The binder covered a largely helical surface of vacuolar protein sorting-associated protein 2 homolog 3-like, from Pentapetalae. This surface mixed aliphatic side chains with several lysines, an arginine, a histidine and an aspartate. The binder was a nanobody of 124 residues, numbered sequentially along the chain and not by an antibody scheme.

Target sequence, possibly one domain of the protein: MFLLFFHVDSSIEKEIGALQLEEKKLVAEIKRTAKTGNDGATKILAHQLIKLRQQIANLQGSRAQIRGIATHTQVDCQRTVPPRQWQP

Starting binder: EVQLVESGGGLVQPGGSLRLSCAASGRTSSTYAKGWYRQAPGKGRELVAGIVVIVDVTGYADSVKGRFTISRDNAKNTLYLQMNSLRPEDTAVYYCAFTKRIGSGPRGYPKDYWGQGTLVTVSS

The predicted pose of the binder on its target:
Amino acid sequence: MFLLFFHVDSSIEKEIGALQLEEKKLVAEIKRTAKTGNDGATKILAHQLIKLRQQIANLQGSRAQIRGIATHTQVDCQRTVPPRQWQP
Amino acid sequence: EVQLVESGGGLVQPGGSLRLSCAASGRTSSTYAKGWYRQAPGKGRELVAGIVVIVDVTGYADSVKGRFTISRDNAKNTLYLQMNSLRPEDTAVYYCAFTKRIGSGPRGYPKDYWGQGTLVTVSS
Repeated sequence: MFLLFFHVDSSIEKEIGALQLEEKKLVAEIKRTAKTGNDGATKILAHQLIKLRQQIANLQGSRAQIRGIATHTQVDCQRTVPPRQWQP
Repeated sequence: EVQLVESGGGLVQPGGSLRLSCAASGRTSSTYAKGWYRQAPGKGRELVAGIVVIVDVTGYADSVKGRFTISRDNAKNTLYLQMNSLRPEDTAVYYCAFTKRIGSGPRGYPKDYWGQGTLVTVSS
């Protein structure tokens, strides 16, 4: 159970990092393109940034859910022992 | 629906100034770009000035750099164009436009919403 959550969480963290690098590159490209007055290209790139930011947010939400499951599972395992014995 | 209403156009002498306003109403959430465009008689519509909202950067057509300034007041949901040192070749109908993303899924798409236009005439 915990090993599966750890592998999934680490994979999501790596993907978030890669997408955040792409986000920085895209923001820089939008700024360069906007300053040239290229309206069509700028709007296309800005739309792509919205999609990329949503993808990052979705992965961050999934990671928070996975971490919440892992914490809840840890608490449930502790319920097999009376709480007062756990806290001497 | 977004509704846009331009105002501030009129007749002005060369070298003069005008300030255009674009009042937006309706569902303006998910707007990621805002701009002023113009169309002179017999010509296509061209970008004058734009803001990419999601990265807060502005851009200008070369013909207006240093003379025109785009700005916004988010509390009033209003976009502005300050036009200084006006020339006869700036004569056109000026339009504001908001670009929104419609839909939140992978099939989301950009959509432009336009105002009715306001006429600017620069003449002696």

In the starting design, the binder's CDR1 and CDR2 loops lay against the target's V27, I30, K31, A46, H47, L49, I50 and R53. Its CDR3 loop reached K43, H47 and I50, while framework residues met K35, G37, D39 and K43. Every change below was made in the binder, and each mutant was built on and compared with the running best, initially the starting design. All structures and outcomes were computed, and none was confirmed by experiment.

## Mutant 1: I54→R and T99→N

The binder's I54, in CDR2, rested against the target's A46, L49 and I50, and its backbone hydrogen-bonded to R53. T99, in CDR3, hydrogen-bonded to the target's K43.

The binder carrying both changes was predicted to fall far short of the running best, and was dropped. It had no reliable placement on the target, so new contacts could not be read. Arginine probably suited neither the hydrophobic patch nor the nearby positive charge of R53, although asparagine may also have disturbed the bond to K43.

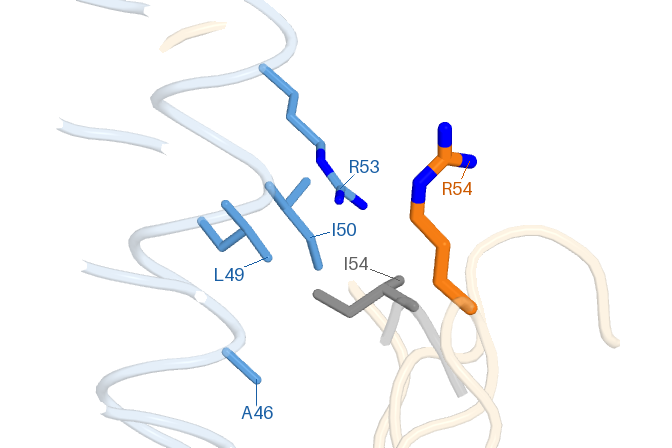
I54→R laid onto the earlier pose, with the old side chain gray, the new one orange and the target's A46, L49, I50 and R53 blue. Throughout, dashed lines are the polar contacts of just the one model drawn; a bond that most other predictions lack is treated as absent in the text.

## Mutant 2: Y32→L and G108→A

Y32, in CDR1, lay across the target's A46, H47 and I50. G108, in CDR3, only grazed H47.

With these changes, the complex was expected to form far less readily, and neither was kept. No dependable pose emerged. Leucine is hydrophobic but lacks tyrosine's flat ring and reach, so it may have covered this patch poorly. The alanine's share was unknown.

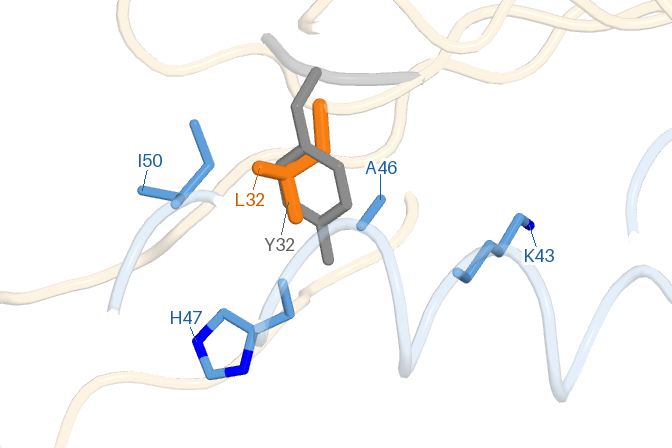
Y32→L beside the target's K43, A46, H47 and I50.

## Mutant 3: Y32→D and Y109→F

The ring of Y32, which covered the target's A46, H47 and I50, gave way to a short acid. Y109, in CDR3 and in faint contact with H47, lost its hydroxyl.

This mutant showed far poorer predicted binding and was set aside. Its position on the target was uncertain. Aspartate was the likelier cause, since burying a charge against alanine and isoleucine is costly, whereas phenylalanine was a mild change at the periphery.

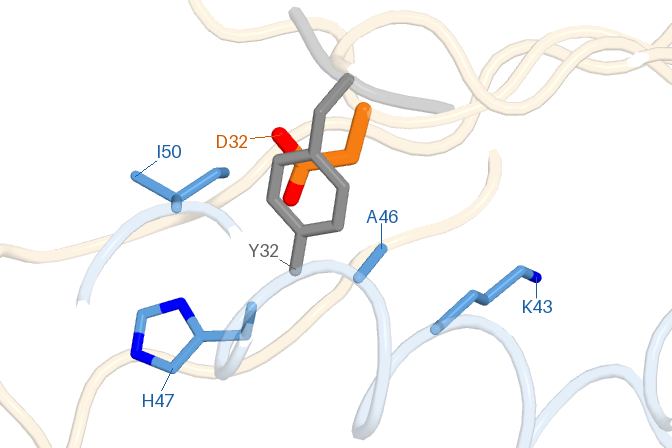
Y32→D with the target's K43, A46, H47 and I50.

## Mutant 4: Y32→H and P110→Q

Both changes affected neighbors of the target's H47. Y32 met it along with A46 and I50, and P110 leaned on it from CDR3.

Had the pair been adopted, the target was predicted to be held far more weakly, so the running best stood. The binding pose was unresolved. Histidine retained a ring, but a smaller and more polar one, and losing proline may have loosened CDR3.

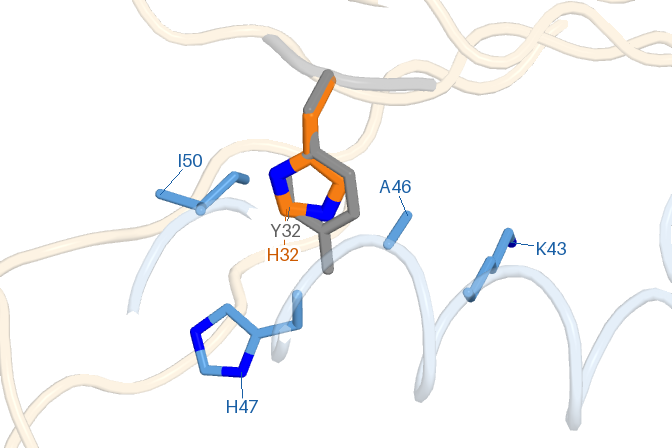
Y32→H overlaid on the earlier pose, near the target's K43, A46, H47 and I50.

## Mutant 5: V57→D and P110→A

V57, in CDR2, sat against the target's K31, and P110 against H47.

For the complex, the pair was computed to reduce affinity greatly, and it was discarded. No trustworthy pose was found. An aspartate beside a lysine might seem attractive, but valine probably used the hydrocarbon stem of K31, which an acid would cover poorly. Alanine could equally have cost the shape that proline gave the loop.

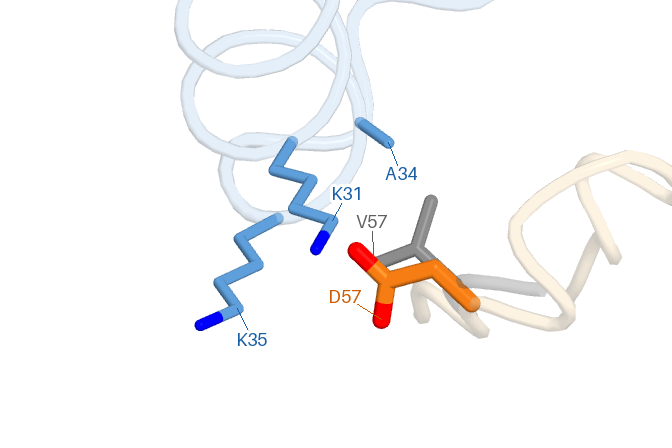
V57→D placed on the earlier pose, by the target's K31, A34 and K35.

## Mutant 6: Y32→L and D112→S

Leucine again replaced Y32 over the target's A46, H47 and I50. The other change was in CDR3, where D112 formed a salt bridge with the target's K43.

What these changes did to predicted binding was weaken it severely, and both were left behind. The binder could not be placed with confidence. Serine cannot balance a lysine's charge, but Y32→L had already appeared in a large loss, so the salt bridge's own worth remained unclear.

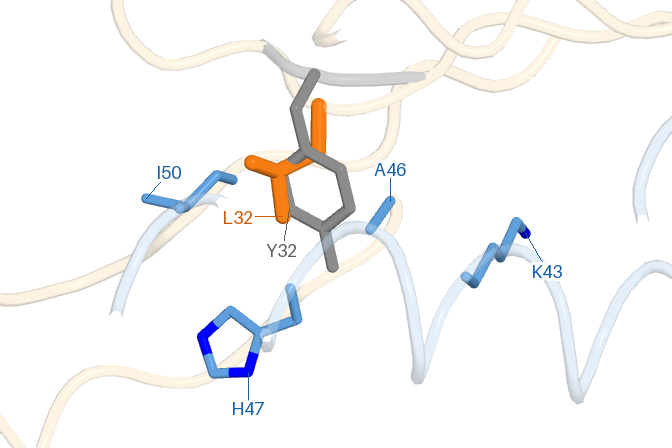
Y32→L superimposed on the earlier pose, with the target's K43, A46, H47 and I50.

## Mutant 7: Y32→L and G108→L

Leucine was introduced both at Y32, which faced the target's A46, H47 and I50, and at G108, which brushed H47.

This binder underperformed the running best by a wide margin in the prediction and was not retained. Its pose was again unreliable. A bulky residue at 108 may have crowded the loop, but the simplest reading was that mutants 2, 6 and 7 all suffered from their shared Y32→L.

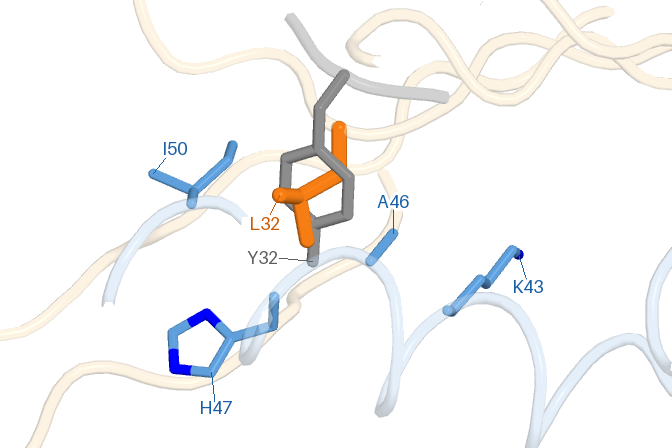
Y32→L and the target's K43, A46, H47 and I50.

## Mutant 8: Y32→T and P110→S

Small hydroxyl-bearing residues replaced Y32, on the target's A46, H47 and I50, and P110, on H47.

After these changes, the complex was predicted to form much less readily, and the running best was unchanged. There was no credible pose to inspect. Both changes removed hydrophobic surface around H47, and the new hydroxyls apparently could not make up for it.

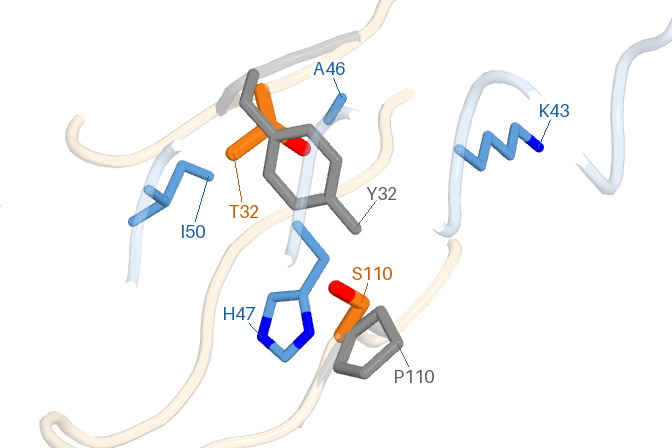
Y32→T and P110→S laid onto the earlier pose, around the target's K43, A46, H47 and I50.

## Mutant 9: Y32→V and I54→S

Y32 and I54 shared the target's A46 and I50. Y32 also touched H47, while I54 reached L49 and bonded through its backbone to R53.

The mutant showed much poorer computed binding and was rejected. It settled into no convincing pose. Shrinking both side chains probably left the hydrophobic patch largely uncovered.

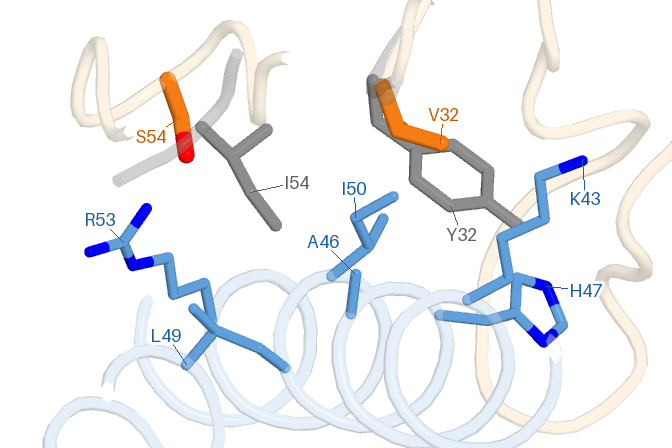
Y32→V and I54→S set on the earlier pose, with the target's K43, A46, H47, L49, I50 and R53.

## Mutant 10: R101→S and P106→S

R101, in CDR3, hydrogen-bonded to the target's H47 and lay against H47 and I50. P106, in the same loop, had no consistent contact with the target.

With this pair adopted, the target was expected to be held more tightly, and the mutant became the running best. S101 kept a hydrogen bond to H47 without the arginine's packing, and S106 lightly touched K51. Elsewhere, Y32 gained contact with the target's K43 and a hydrogen bond to its backbone. Removing a long cation near a lysine-rich surface may have let the binder seat better, though releasing the proline could also have helped.

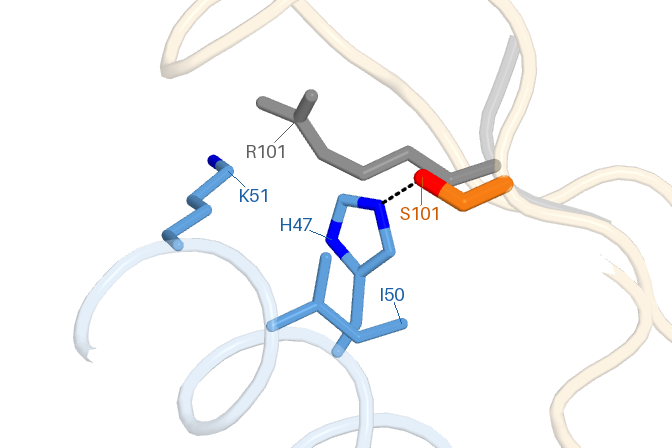
R101→S near the target's H47, I50 and K51.

## Mutant 11: A33→Y and G108→S

A33, in CDR1, made no steady contact with the target. G108 now skimmed both H47 and K51.

In the modelled complex, the pair enhanced affinity, and it was carried forward with S101 and S106 as the running best. Y33 spread over the target's D39, T42 and K43, and S108 hydrogen-bonded to H47. The tyrosine plausibly filled unused space, while serine supplied a polar partner with little bulk. Either or both could have produced the gain.

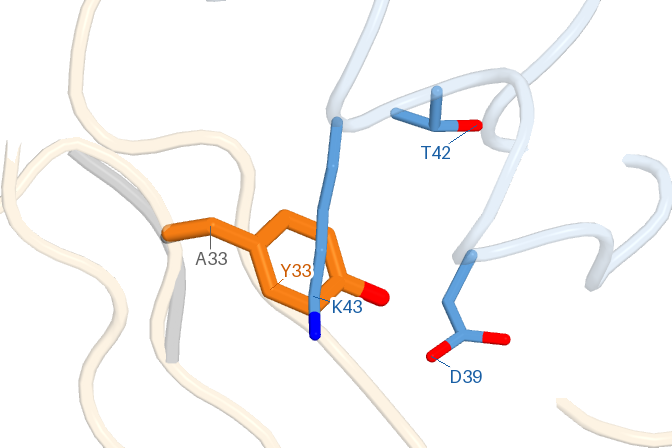
A33→Y with the target's D39, T42 and K43.

## Mutant 12: G105→S and Y109→S

Both CDR3 residues were at the edge of the interface. G105 grazed the target's K51 and Q54, and Y109 grazed H47.

The changes left predicted binding about as it was, and were not taken up. S105 rested against Q54 and S109 still brushed H47, but the backbone hydrogen bond that the binder's S106 made to K51 in the running best disappeared. The gain and loss may have cancelled, and the ring at 109 appeared dispensable.

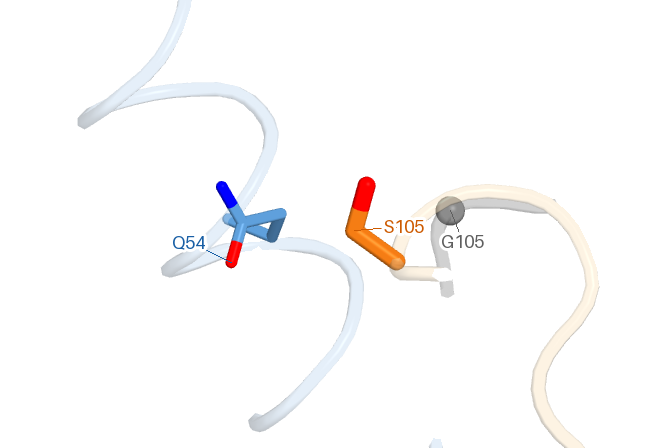
G105→S beside the target's Q54.

## Mutant 13: V57→L and S108→R

V57 lay against the target's K31, and S108 hydrogen-bonded to H47.

The binder with both changes was predicted to bind less well than the running best, which stayed in place. L57 still met K31, but R108 made only glancing contact with H47, I50 and K51. The bond to H47 was gone, as was that from S106 to K51. Arginine was the likelier cause, being too long to stand in for serine and carrying a positive charge toward K51.

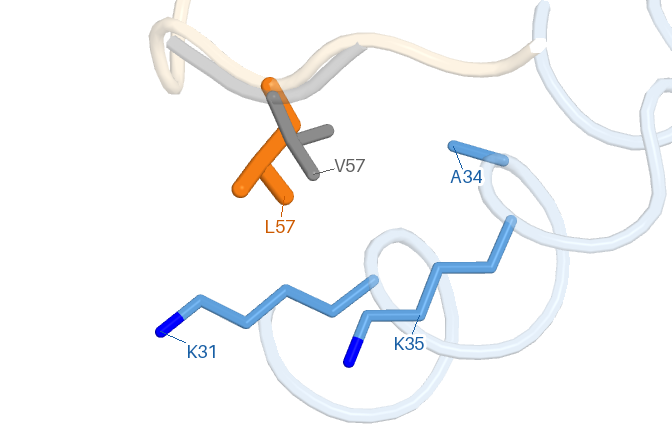
V57→L near the target's K31, A34 and K35.

## Mutant 14: Y33→L and R107→P

Y33 covered the target's D39, T42 and K43. R107, in CDR3, had no lasting target contact.

Once so changed, the binder was expected to form its complex far less readily, and the pair was dropped. L33 reached only K43, and P107 remained out of contact. The binder's Y32 and T99 also lost their packing against K43, and S101 lost its bond to H47. Leucine probably could not fill the tyrosine's space, while proline may have distorted CDR3 without touching the target.

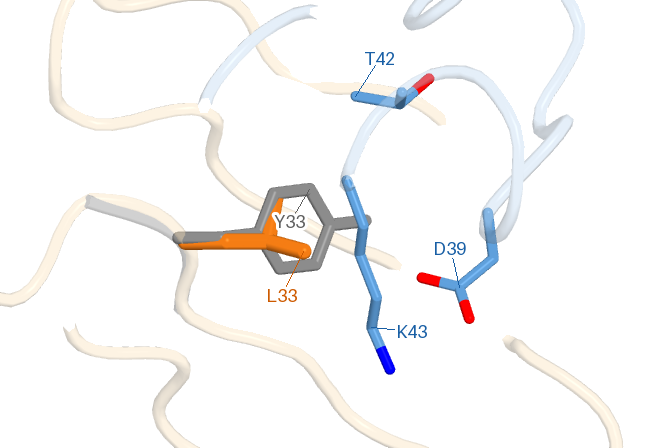
Y33→L with the target's D39, T42 and K43.

## Mutant 15: G105→L and S108→N

G105 was in light contact with the target's K51 and Q54, while S108 made its hydrogen bond to H47.

This mutant showed poorer predicted binding and did not replace the running best. L105 lay against Q54, but N108 merely brushed H47 and K51. T99 lost its packing against K43, and S106 its bond to K51. Asparagine can form hydrogen bonds, yet like arginine it did not reproduce serine's, suggesting that length and geometry mattered at 108.

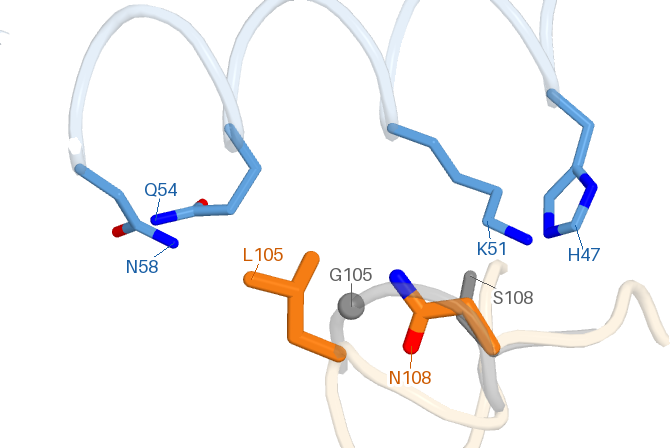
S108→N and G105→L among the target's H47, K51, Q54 and N58.

## Mutant 16: Y32→W and I54→W

Y32 bonded to the backbone of the target's K43 and lay over K43, A46, H47 and I50. I54 met A46, L49 and I50, with its backbone bonded to R53.

With both tryptophans, the target was predicted to be held far more weakly, and neither was kept. W32 preserved the packing but not the hydrogen bond, and W54 touched only I50, losing the bond to R53. Y33 also lost contact with T42, and S106 its bond to K51. The larger rings probably overfilled a site that tyrosine and isoleucine had fitted closely.

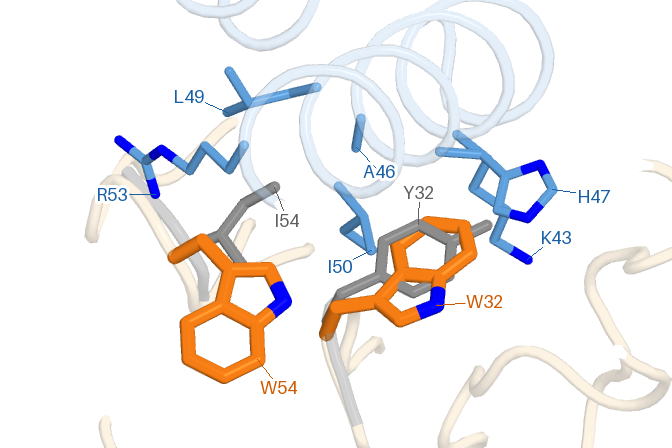
Y32→W and I54→W with the target's K43, A46, H47, L49, I50 and R53.

## The overall best and the target's preferences

The best design was mutant 11, carrying A33→Y, R101→S, P106→S and G108→S. It was predicted to bind far better than the starting design, and its interface was modelled with confidence.

Final binder: EVQLVESGGGLVQPGGSLRLSCAASGRTSSTYYKGWYRQAPGKGRELVAGIVVIVDVTGYADSVKGRFTISRDNAKNTLYLQMNSLRPEDTAVYYCAFTKSIGSGSRSYPKDYWGQGTLVTVSS

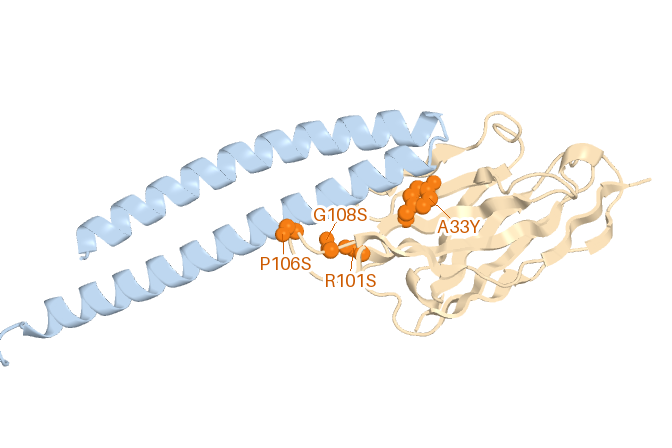
The whole final complex, with the target pale blue, the binder pale orange and the side chains that differ from the start as orange spheres.

Changes always came in pairs, so preferences at single positions were inferences. The predictions favored close hydrophobic cover of the target's A46, L49 and I50, supplied by the binder's Y32 and I54. Every mutant that altered either fared far worse, whether the replacement was smaller, charged or larger. The target's K43 was best served by Y33 lying alongside it, hydrogen bonds from Y32, Y37 and T99, and a salt bridge from D112. Around H47, the predictions favored serines at 101 and 108 together with P110, while the backbone of S106 reached K51. The binder's V52, V55 and V57 covered I30, V27 and K31, though only V57 was varied.

Positions 105 and 109 appeared to tolerate serine. The predictions argued against long cationic side chains near the target's K51 and R53, larger residues than serine at 108, and replacing the tyrosines at 32 and 33. They also counselled caution with proline changes at 107 and 110, where the shape of CDR3 may have been at stake.